Antibody Fv variants against C-X-C motif chemokine 10

The target is C-X-C motif chemokine 10 from Macaca mulatta: IPLSRTVRCTCISISNQPVNPRSLEKLEIIPPSQFCPHVEIIATMKKKGEKRCLNPESKAIKNLLKAVSKERSKRSP

The starting Fv, with its heavy (HC) and light (LC) chains each numbered sequentially, is: VH: QVQLVQSGAEVKKPGSSVKVSCKASGGYSSFDYIHWVRQAPGQGLEWIGRILPDFGFTNYNQKFKGRATITADKSTSTAYMELSSLRSEDTAVYYCARVLMTSSPELKYWGQGTLVTVSS VL: QIQLTQSPSSLSASVGDRVTITCSASSSVNSMYWYQQKPGKAPKAWIYYASKLESGVPSRFSGSGSGTDYTLTISSLQPEDFATYYCQQNSSYPDTFGGGTKVEIK

Co-folded model of the target and the binder:
């Protein structure tokens, strides 16, 4: 079996749907790896556990990350 | 050639707290992590936690949860690690280290280290 | 948490010797990272993704492995290679380091 240098990222496509921080169950920031040279941001939605891949370079997504971080701080006593 | 500059050595009494700073010359990129790692005299390396300074996300080694607090000030490009309820076992050199998430996930650049000595 | 066991804990070898350091993980990891530390200095990133050399690392160094078993090899030991070498995993929180391997020149 020949060796392949294919890119193997978790995300296949980027979602354009807006994300409300309060609708998130989980937010993952996946570092680059030898198989995926990109940062990946994966949101798991509370409703149905739907997963969405978010654009790390989007200003809206960066604002979402800031908002999610702030919301998590309010939950932590 | 230092990219991360840490605060100076500290001598602390048991039960007190210490806050070590780590300034990144040239600032942070959006997805750069700052990690904190310590090394007791003659011992190996121990991971404390990390922060994503642009956003404030943190992860902690459970061993230090409740005692360690990692923060960052984006306006000064400075990360902080505060360790409370100090014990003699906390005597160590505390390092900050930077991960460039646009490149690869290793601890690529290290600060010079901050010696924290806990003694009565 | 994933425990990393380095072997040996220390070794003494002659200039020109081939030196191999192993790092075994208690469960499978995505990759392994290696650091060189000289006395009184901060660690330096040395090898990433198990086998890729950081900029400035001499070509006599190599890394290999997958899953749970990883190695760092120095093909021809030089006096400047006296240091302690640490492996690190970042696949599962908390990040963990091996106990280190102190390499001494005879």
């Amino acid at each position: 079996i020949p060796l392949s240098r294919t890119v193997r990222c978790t995300c296949i496509s980027i979602s354009n749907q807006p994300v409300n921080p309060r609708s998130l169950e989980k937010l993952e920031i996946i570092p680059p790896s030898q198989f995926c040279p990109h940062v990946e941001i994966i949101a798991t939605m509370k409703k149905k556990g739907e997963k969405r891949c978010l654009n790390p370079e989007s200003k809206a997504i960066k604002n979402l990350l800031k908002a999610v971080s702030k919301e998590r701080s309010k939950r932590s006593p | 050639q230092v990219q991360l500059v840490q605060s100076g050595a500290e001598v602390k009494k048991p039960g007190s707290s210490v806050k070590v700073s780590c300034k990144a010359s040239g600032g942070y990129s959006s997805f750069d992590y700052i990690h904190w790692v310590r090394q007791a005299p003659g011992q190996g390396l121990e991971w404390i936690g990390r922060i994503l300074p642009d956003f404030g996300f943190t992860n902690y080694n459970q061993k230090f949860k409740g005692r360690a607090t990692i923060t960052a000030d984006k306006s000064t490009s400075t990360a902080y690690m505060e360790l409370s309820s100090l014990r003699s076992e906390d005597t160590a050199v505390y390092y900050c280290a930077r991960v460039l998430m646009t490149s690869s996930p290793e601890l690529k650049y290290w600060g010079q280290g901050t010696l924290v000595t806990v003694s009565s | 948490q994933i425990q990393l066991t380095q072997s040996p804990s220390s070794l003494s070898a002659s200039v020109g010797d081939r030196v191999t350091i192993t790092c075994s993980a208690s469960s499978s990891v995505n990759s392994m990272y290696w650091y060189q530390q000289k006395p009184g200095k901060a660690p330096k990133a040395w090898i990433y993704y198990a086998s890729k050399l950081e900029s400035g690392v001499p070509s006599r160094f190599s890394g290999s492995g997958s899953g749970t078993d990883y190695t760092l090899t120095i093909s021809s030991l030089q006096p400047e290679d006296f240091a302690t070498y640490y492996c690190q995993q970042n696949s599962s929180y908390p990040d963990t380091f091996g106990g280190g391997t102190k390499v001494e020149i005879k």

All structures and changes in binding are computed predictions, untested by experiment.

1. What follows from HC p.Asp54Gln + HC p.Phe57Leu + LC p.Tyr93Ser? The variant ranks higher and becomes the parent. In CDR-H2, Leu57 keeps the phenylalanine's contacts with target helix residues Leu65, Val68 and Ser69 but gives up Leu27, Ile29 and Arg72. Backbone hydrogen bonds appear from HC Gly56 to target Ser69 and from HC Thr58 to target Arg72, so the smaller side chain may let the loop settle closer. HC residue 54 still only grazes target Lys66, and LC residue 93 has no steady contact either way. No replacement can be credited individually.

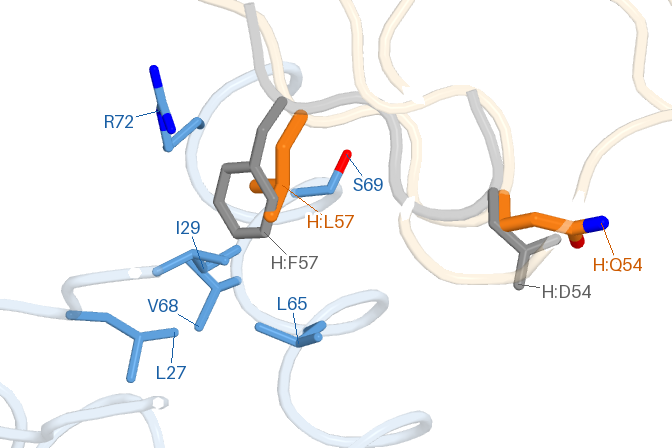
HC p.Phe57Leu + HC p.Asp54Gln near target Leu65, Val68 and Ser69, with old side chains gray, new ones orange and target residues blue. Only one of the repeated predictions is pictured each time, with dashes for its possible hydrogen bonds; the discussion ignores those that don't recur across predictions.

2. How does HC p.Ser30Tyr + HC p.Ser103Gln + LC p.Tyr49Leu fare? It is a far poorer predicted binder, with no reliable placement on the target. In the parent, HC Ser30 hydrogen-bonds to target Lys62, HC Ser103 brushes target Pro32, and LC Tyr49 covers the target loop from Pro32 to Gln34. Crowding or the loss of an aromatic surface could be responsible.

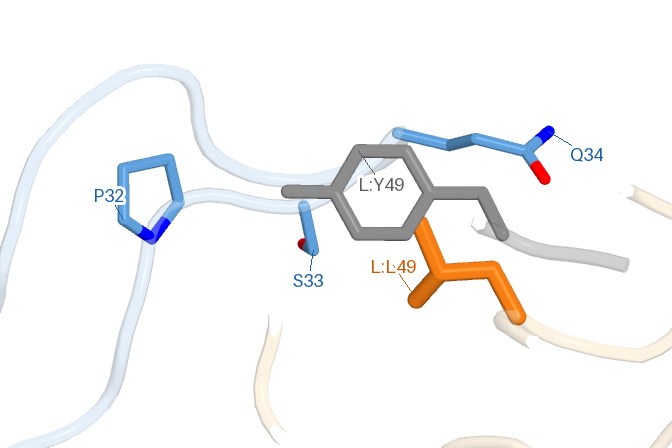
LC p.Tyr49Leu beside target Pro32, Ser33 and Gln34.

3. What about HC p.Phe31Leu + HC p.Gln54Glu + HC p.Ser104Phe, one replacement in each heavy-chain CDR? The modelled interface deteriorates sharply, and its geometry becomes uncertain. The parent's Phe31 rests against a nonpolar patch of target Ile41, Pro56 and Leu65, whereas its Gln54 and Ser104 hardly reach the target. Losing the Phe31 ring is a plausible cause, though not an isolated one.

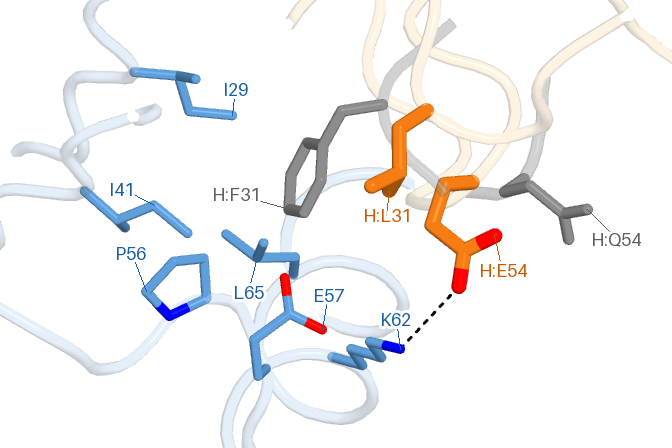
HC p.Phe31Leu + HC p.Gln54Glu with target Ile41, Pro56, Lys62 and Leu65.

4. Does HC p.Tyr33Val, in CDR-H1, make a difference? The ranking is essentially unchanged, and the parent stays. Tyrosine only skims target Ile29; valine makes no steady contact, while HC Phe31 picks up target Val39. This peripheral ring seems to contribute little.

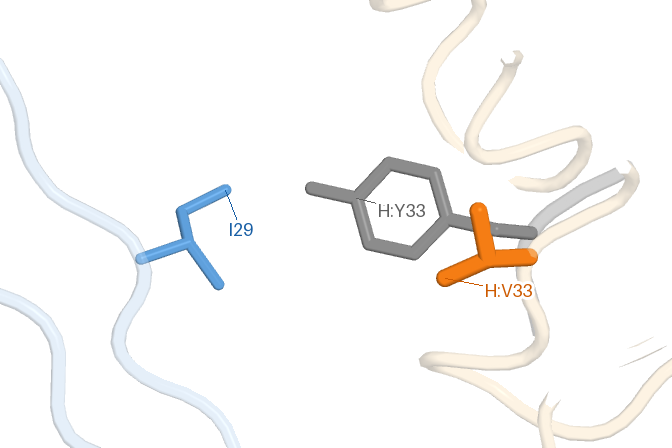
HC p.Tyr33Val near target Ile29.

5. Where does HC p.Ser30Gln + HC p.Phe31Val + HC p.Gly56Ser land? It ranks far lower and cannot be positioned with confidence. The parent uses Ser30 to bond with target Lys62, Phe31 to cover the nonpolar patch, and Gly56 for a backbone bond to target Ser69. Valine may be too short, and serine may restrict a turn that glycine allows, but the effects cannot be separated.

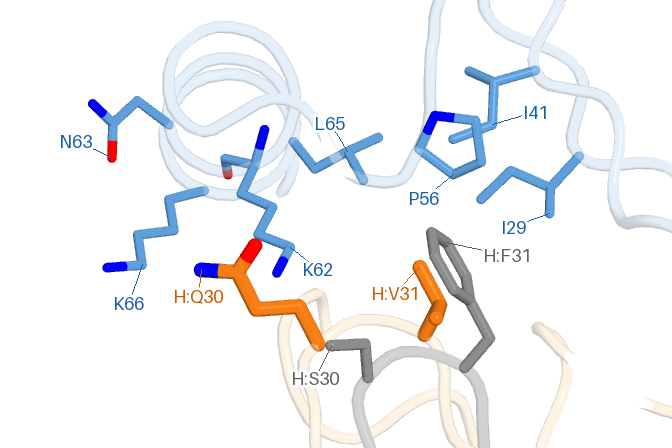
HC p.Phe31Val + HC p.Ser30Gln with target Ile41, Pro56, Lys62 and Leu65.

6. What does HC p.Phe31Met do by itself? The variant is predicted to bind much more weakly, with no dependable arrangement of the complex. Methionine is also large and nonpolar, so hydrophobicity alone appears insufficient. Target Ile41, Pro56 and Leu65 probably suit the flat, rigid ring better than a flexible chain.

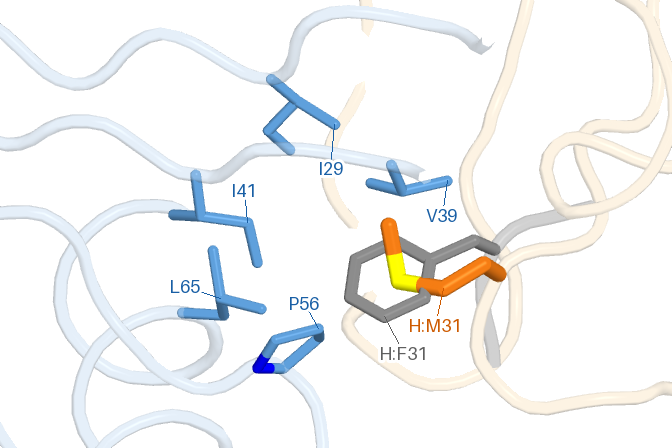
HC p.Phe31Met among target Ile29, Val39, Ile41, Pro56 and Leu65.

7. And HC p.Leu57Ala, in CDR-H2? The modelled interaction gets much weaker, leaving the new contacts unresolved. Alanine's methyl group presumably cannot span target Leu65, Val68 and Ser69 as leucine does. The position tolerates something smaller than phenylalanine, but apparently still needs nonpolar bulk.

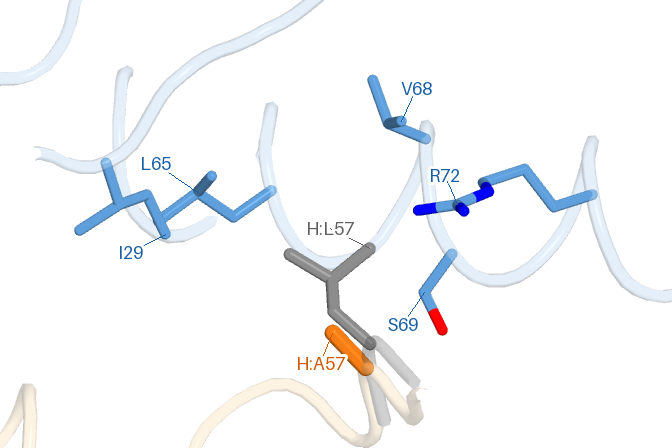
HC p.Leu57Ala facing target Leu65, Val68 and Ser69.

8. What comes of HC p.Phe55Glu + HC p.Thr58Asp + HC p.Pro105Trp? This variant ranks far below the parent and has no trustworthy binding geometry. The parent's Phe55 lies along target Lys62, Leu65 and Lys66, its Thr58 has a backbone bond to target Arg72, and its Pro105 meets target Pro31. Acids might seem suited to those basic residues, but lysine also has a long hydrocarbon stem that a ring can cover. Losing that cover may matter, as may tryptophan's bulk.

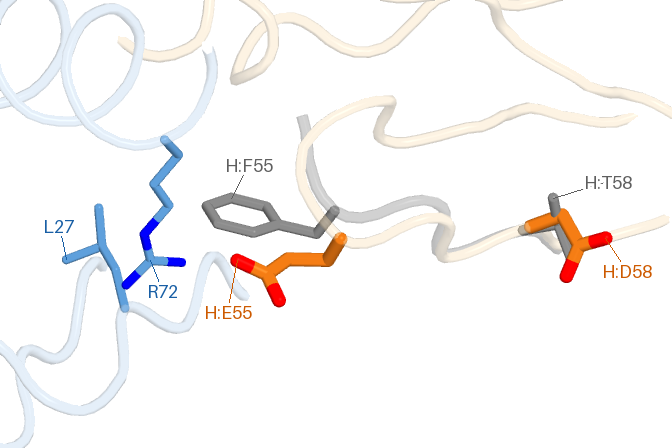
HC p.Phe55Glu + HC p.Thr58Asp near target Leu27 and Arg72, with the parent overlaid on the variant's pose.

9. How does HC p.Gln54Glu + HC p.Phe55Leu + HC p.Leu57Phe compare? Predicted binding is far weaker, and the Fv's placement is unclear. In effect, the ring and the leucine facing the target helix trade places within CDR-H2. The starting design accommodates Phe57, so suspicion falls more on Leu55 or Glu54.

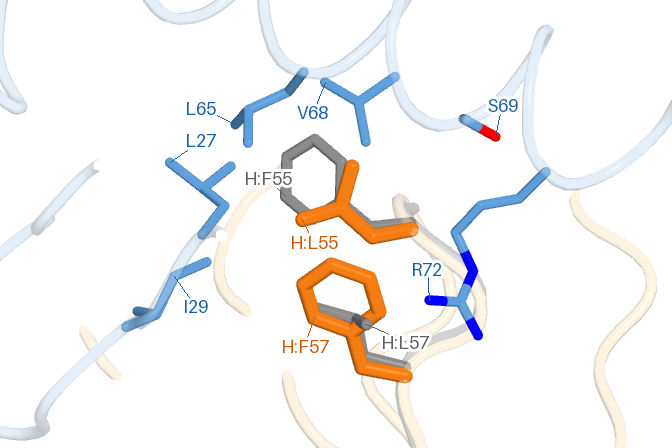
HC p.Phe55Leu + HC p.Leu57Phe near target Leu65, Val68 and Ser69, with the parent superimposed on the variant's pose.

10. What happens with HC p.Phe55Leu alone? The modelled interface deteriorates severely, with no convincing fit. This replacement is therefore enough to account for the preceding result. Leucine remains nonpolar but probably lacks the breadth to cover target Lys62, Leu65 and Lys66 while holding the backbone bond to target Ser69.

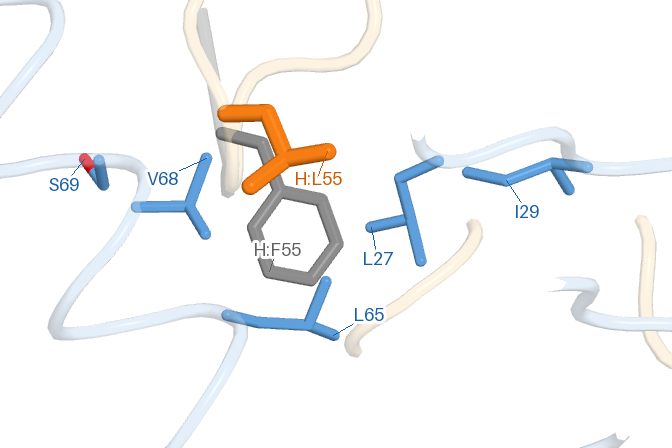
HC p.Phe55Leu near target Ile29, Leu65 and Ser69, with the parent laid over the variant's pose.

11. What is the effect of HC p.Phe55Ile + HC p.Met101Gly + LC p.Tyr49Ala? The result is a much poorer predicted binder whose contacts cannot be assigned. Besides the ring against the helix, it loses the HC methionine that meets target Pro31 and Val39, and the LC tyrosine over target Pro32 to Gln34. Any of these losses could contribute.

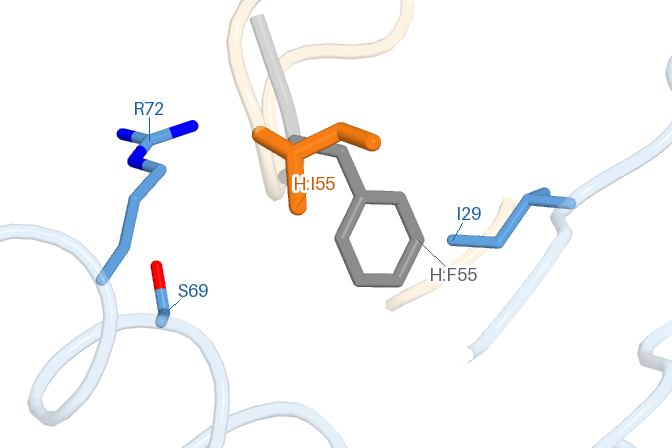
HC p.Phe55Ile near target Ile29, Ser69 and Arg72, with the parent aligned to the variant's pose.

12. How does HC p.Ser30Tyr behave on its own? It ranks far lower, again without a reliable complex, and so could explain the second variant without help from the other replacements. The bulky ring may not fit where serine hydrogen-bonds to target Lys62.

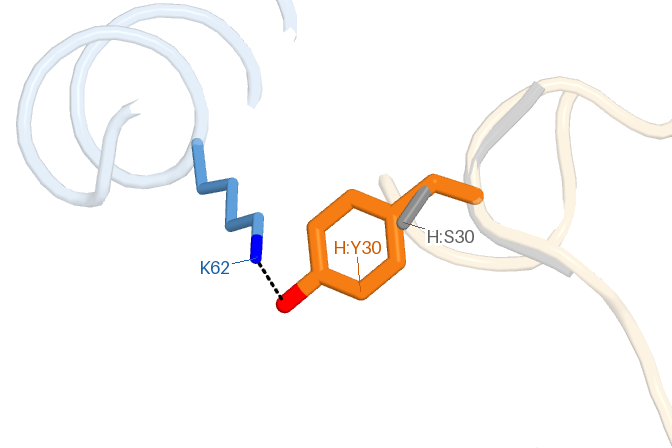
HC p.Ser30Tyr beside target Lys62.

13. And HC p.Ser30Asp, at the same position? This variant is predicted to bind more tightly and becomes the parent. Aspartate lies against target Lys62 and replaces the hydrogen bond with a salt bridge. A compact, negative side chain likely complements the lysine without crowding it. The gain comes even though HC Thr58 loses its backbone bond to target Arg72.

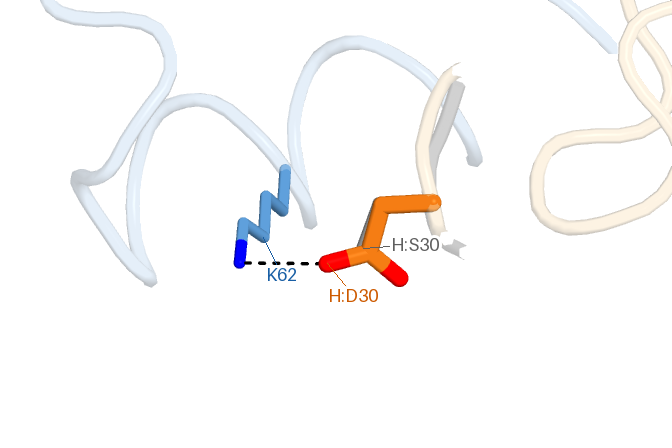
HC p.Ser30Asp beside target Lys62.

14. What does HC p.Phe31Ser + HC p.Leu57Tyr + HC p.Pro105Tyr bring? The modelled interaction becomes far weaker, and no credible arrangement emerges. Serine removes the ring that contacts target Val39, Ile41, Pro56 and Leu65, while the tyrosines add bulk where the parent meets the target helix and Pro31. The earlier sensitivity of HC Phe31 makes its loss a likely contributor.

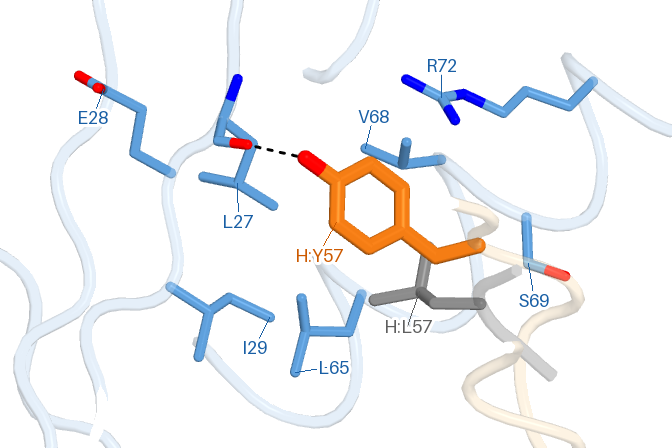
HC p.Leu57Tyr with target Ile29, Leu65, Val68 and Ser69.

15. Where does HC p.Leu100Lys + HC p.Pro105Ala + LC p.Pro94Glu lead? The modelled interface improves, and these replacements are kept. In CDR-H3, Ala105 contacts target Pro32, where proline met target Pro31. LC Asn30, Tyr49 and Asn90 gain contacts with target Phe35, Pro32 and Pro31, respectively. Removing the prolines may let the CDRs adjust around this target loop. HC residue 100 and LC residue 94 have no steady target contact before or after, so contacts do not explain their part.

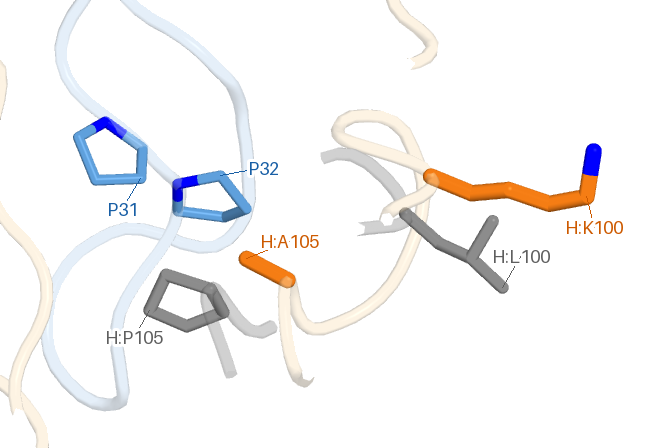
HC p.Pro105Ala + HC p.Leu100Lys with target Pro31 and Pro32.

This last variant is the best overall and ranks far above the start. It carries HC p.Ser30Asp + HC p.Asp54Gln + HC p.Phe57Leu + HC p.Leu100Lys + HC p.Pro105Ala + LC p.Tyr93Ser + LC p.Pro94Glu.

Its sequence is: VH: QVQLVQSGAEVKKPGSSVKVSCKASGGYSDFDYIHWVRQAPGQGLEWIGRILPQFGLTNYNQKFKGRATITADKSTSTAYMELSSLRSEDTAVYYCARVKMTSSAELKYWGQGTLVTVSS VL: QIQLTQSPSSLSASVGDRVTITCSASSSVNSMYWYQQKPGKAPKAWIYYASKLESGVPSRFSGSGSGTDYTLTISSLQPEDFATYYCQQNSSSEDTFGGGTKVEIK

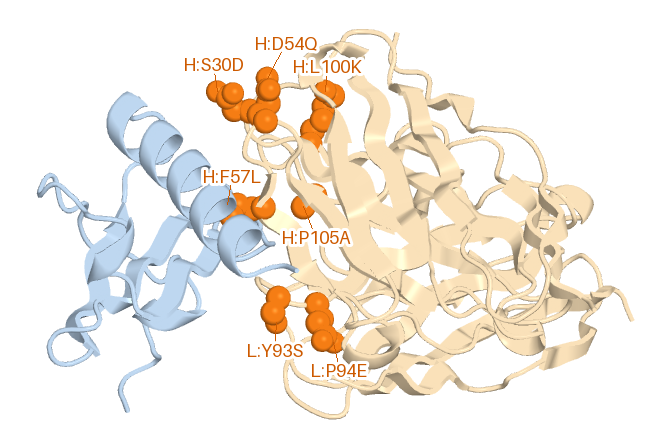
The whole final complex, with the target pale blue, the binder pale orange and side chains that differ from the start as orange spheres.

What, then, does this target want from a binder? The predictions favor a nonpolar core around target Leu65, built from phenylalanines at HC 31 and 55 and leucine at HC 57. Beside it, they favor a compact acid at HC 30 to pair with target Lys62, while HC Gly56 supplies a backbone bond to target Ser69. The target loop from Pro31 to Phe35 is met by HC Met101 and Ala105 and by LC Asn30, Tyr49 and Asn90, although none of these is tested alone.

The predictions disfavor tyrosine at HC 30, trimming HC 57 to alanine, and exchanging either core phenylalanine for a non-aromatic side chain, even one as similar in character as methionine at HC 31 or leucine at HC 55.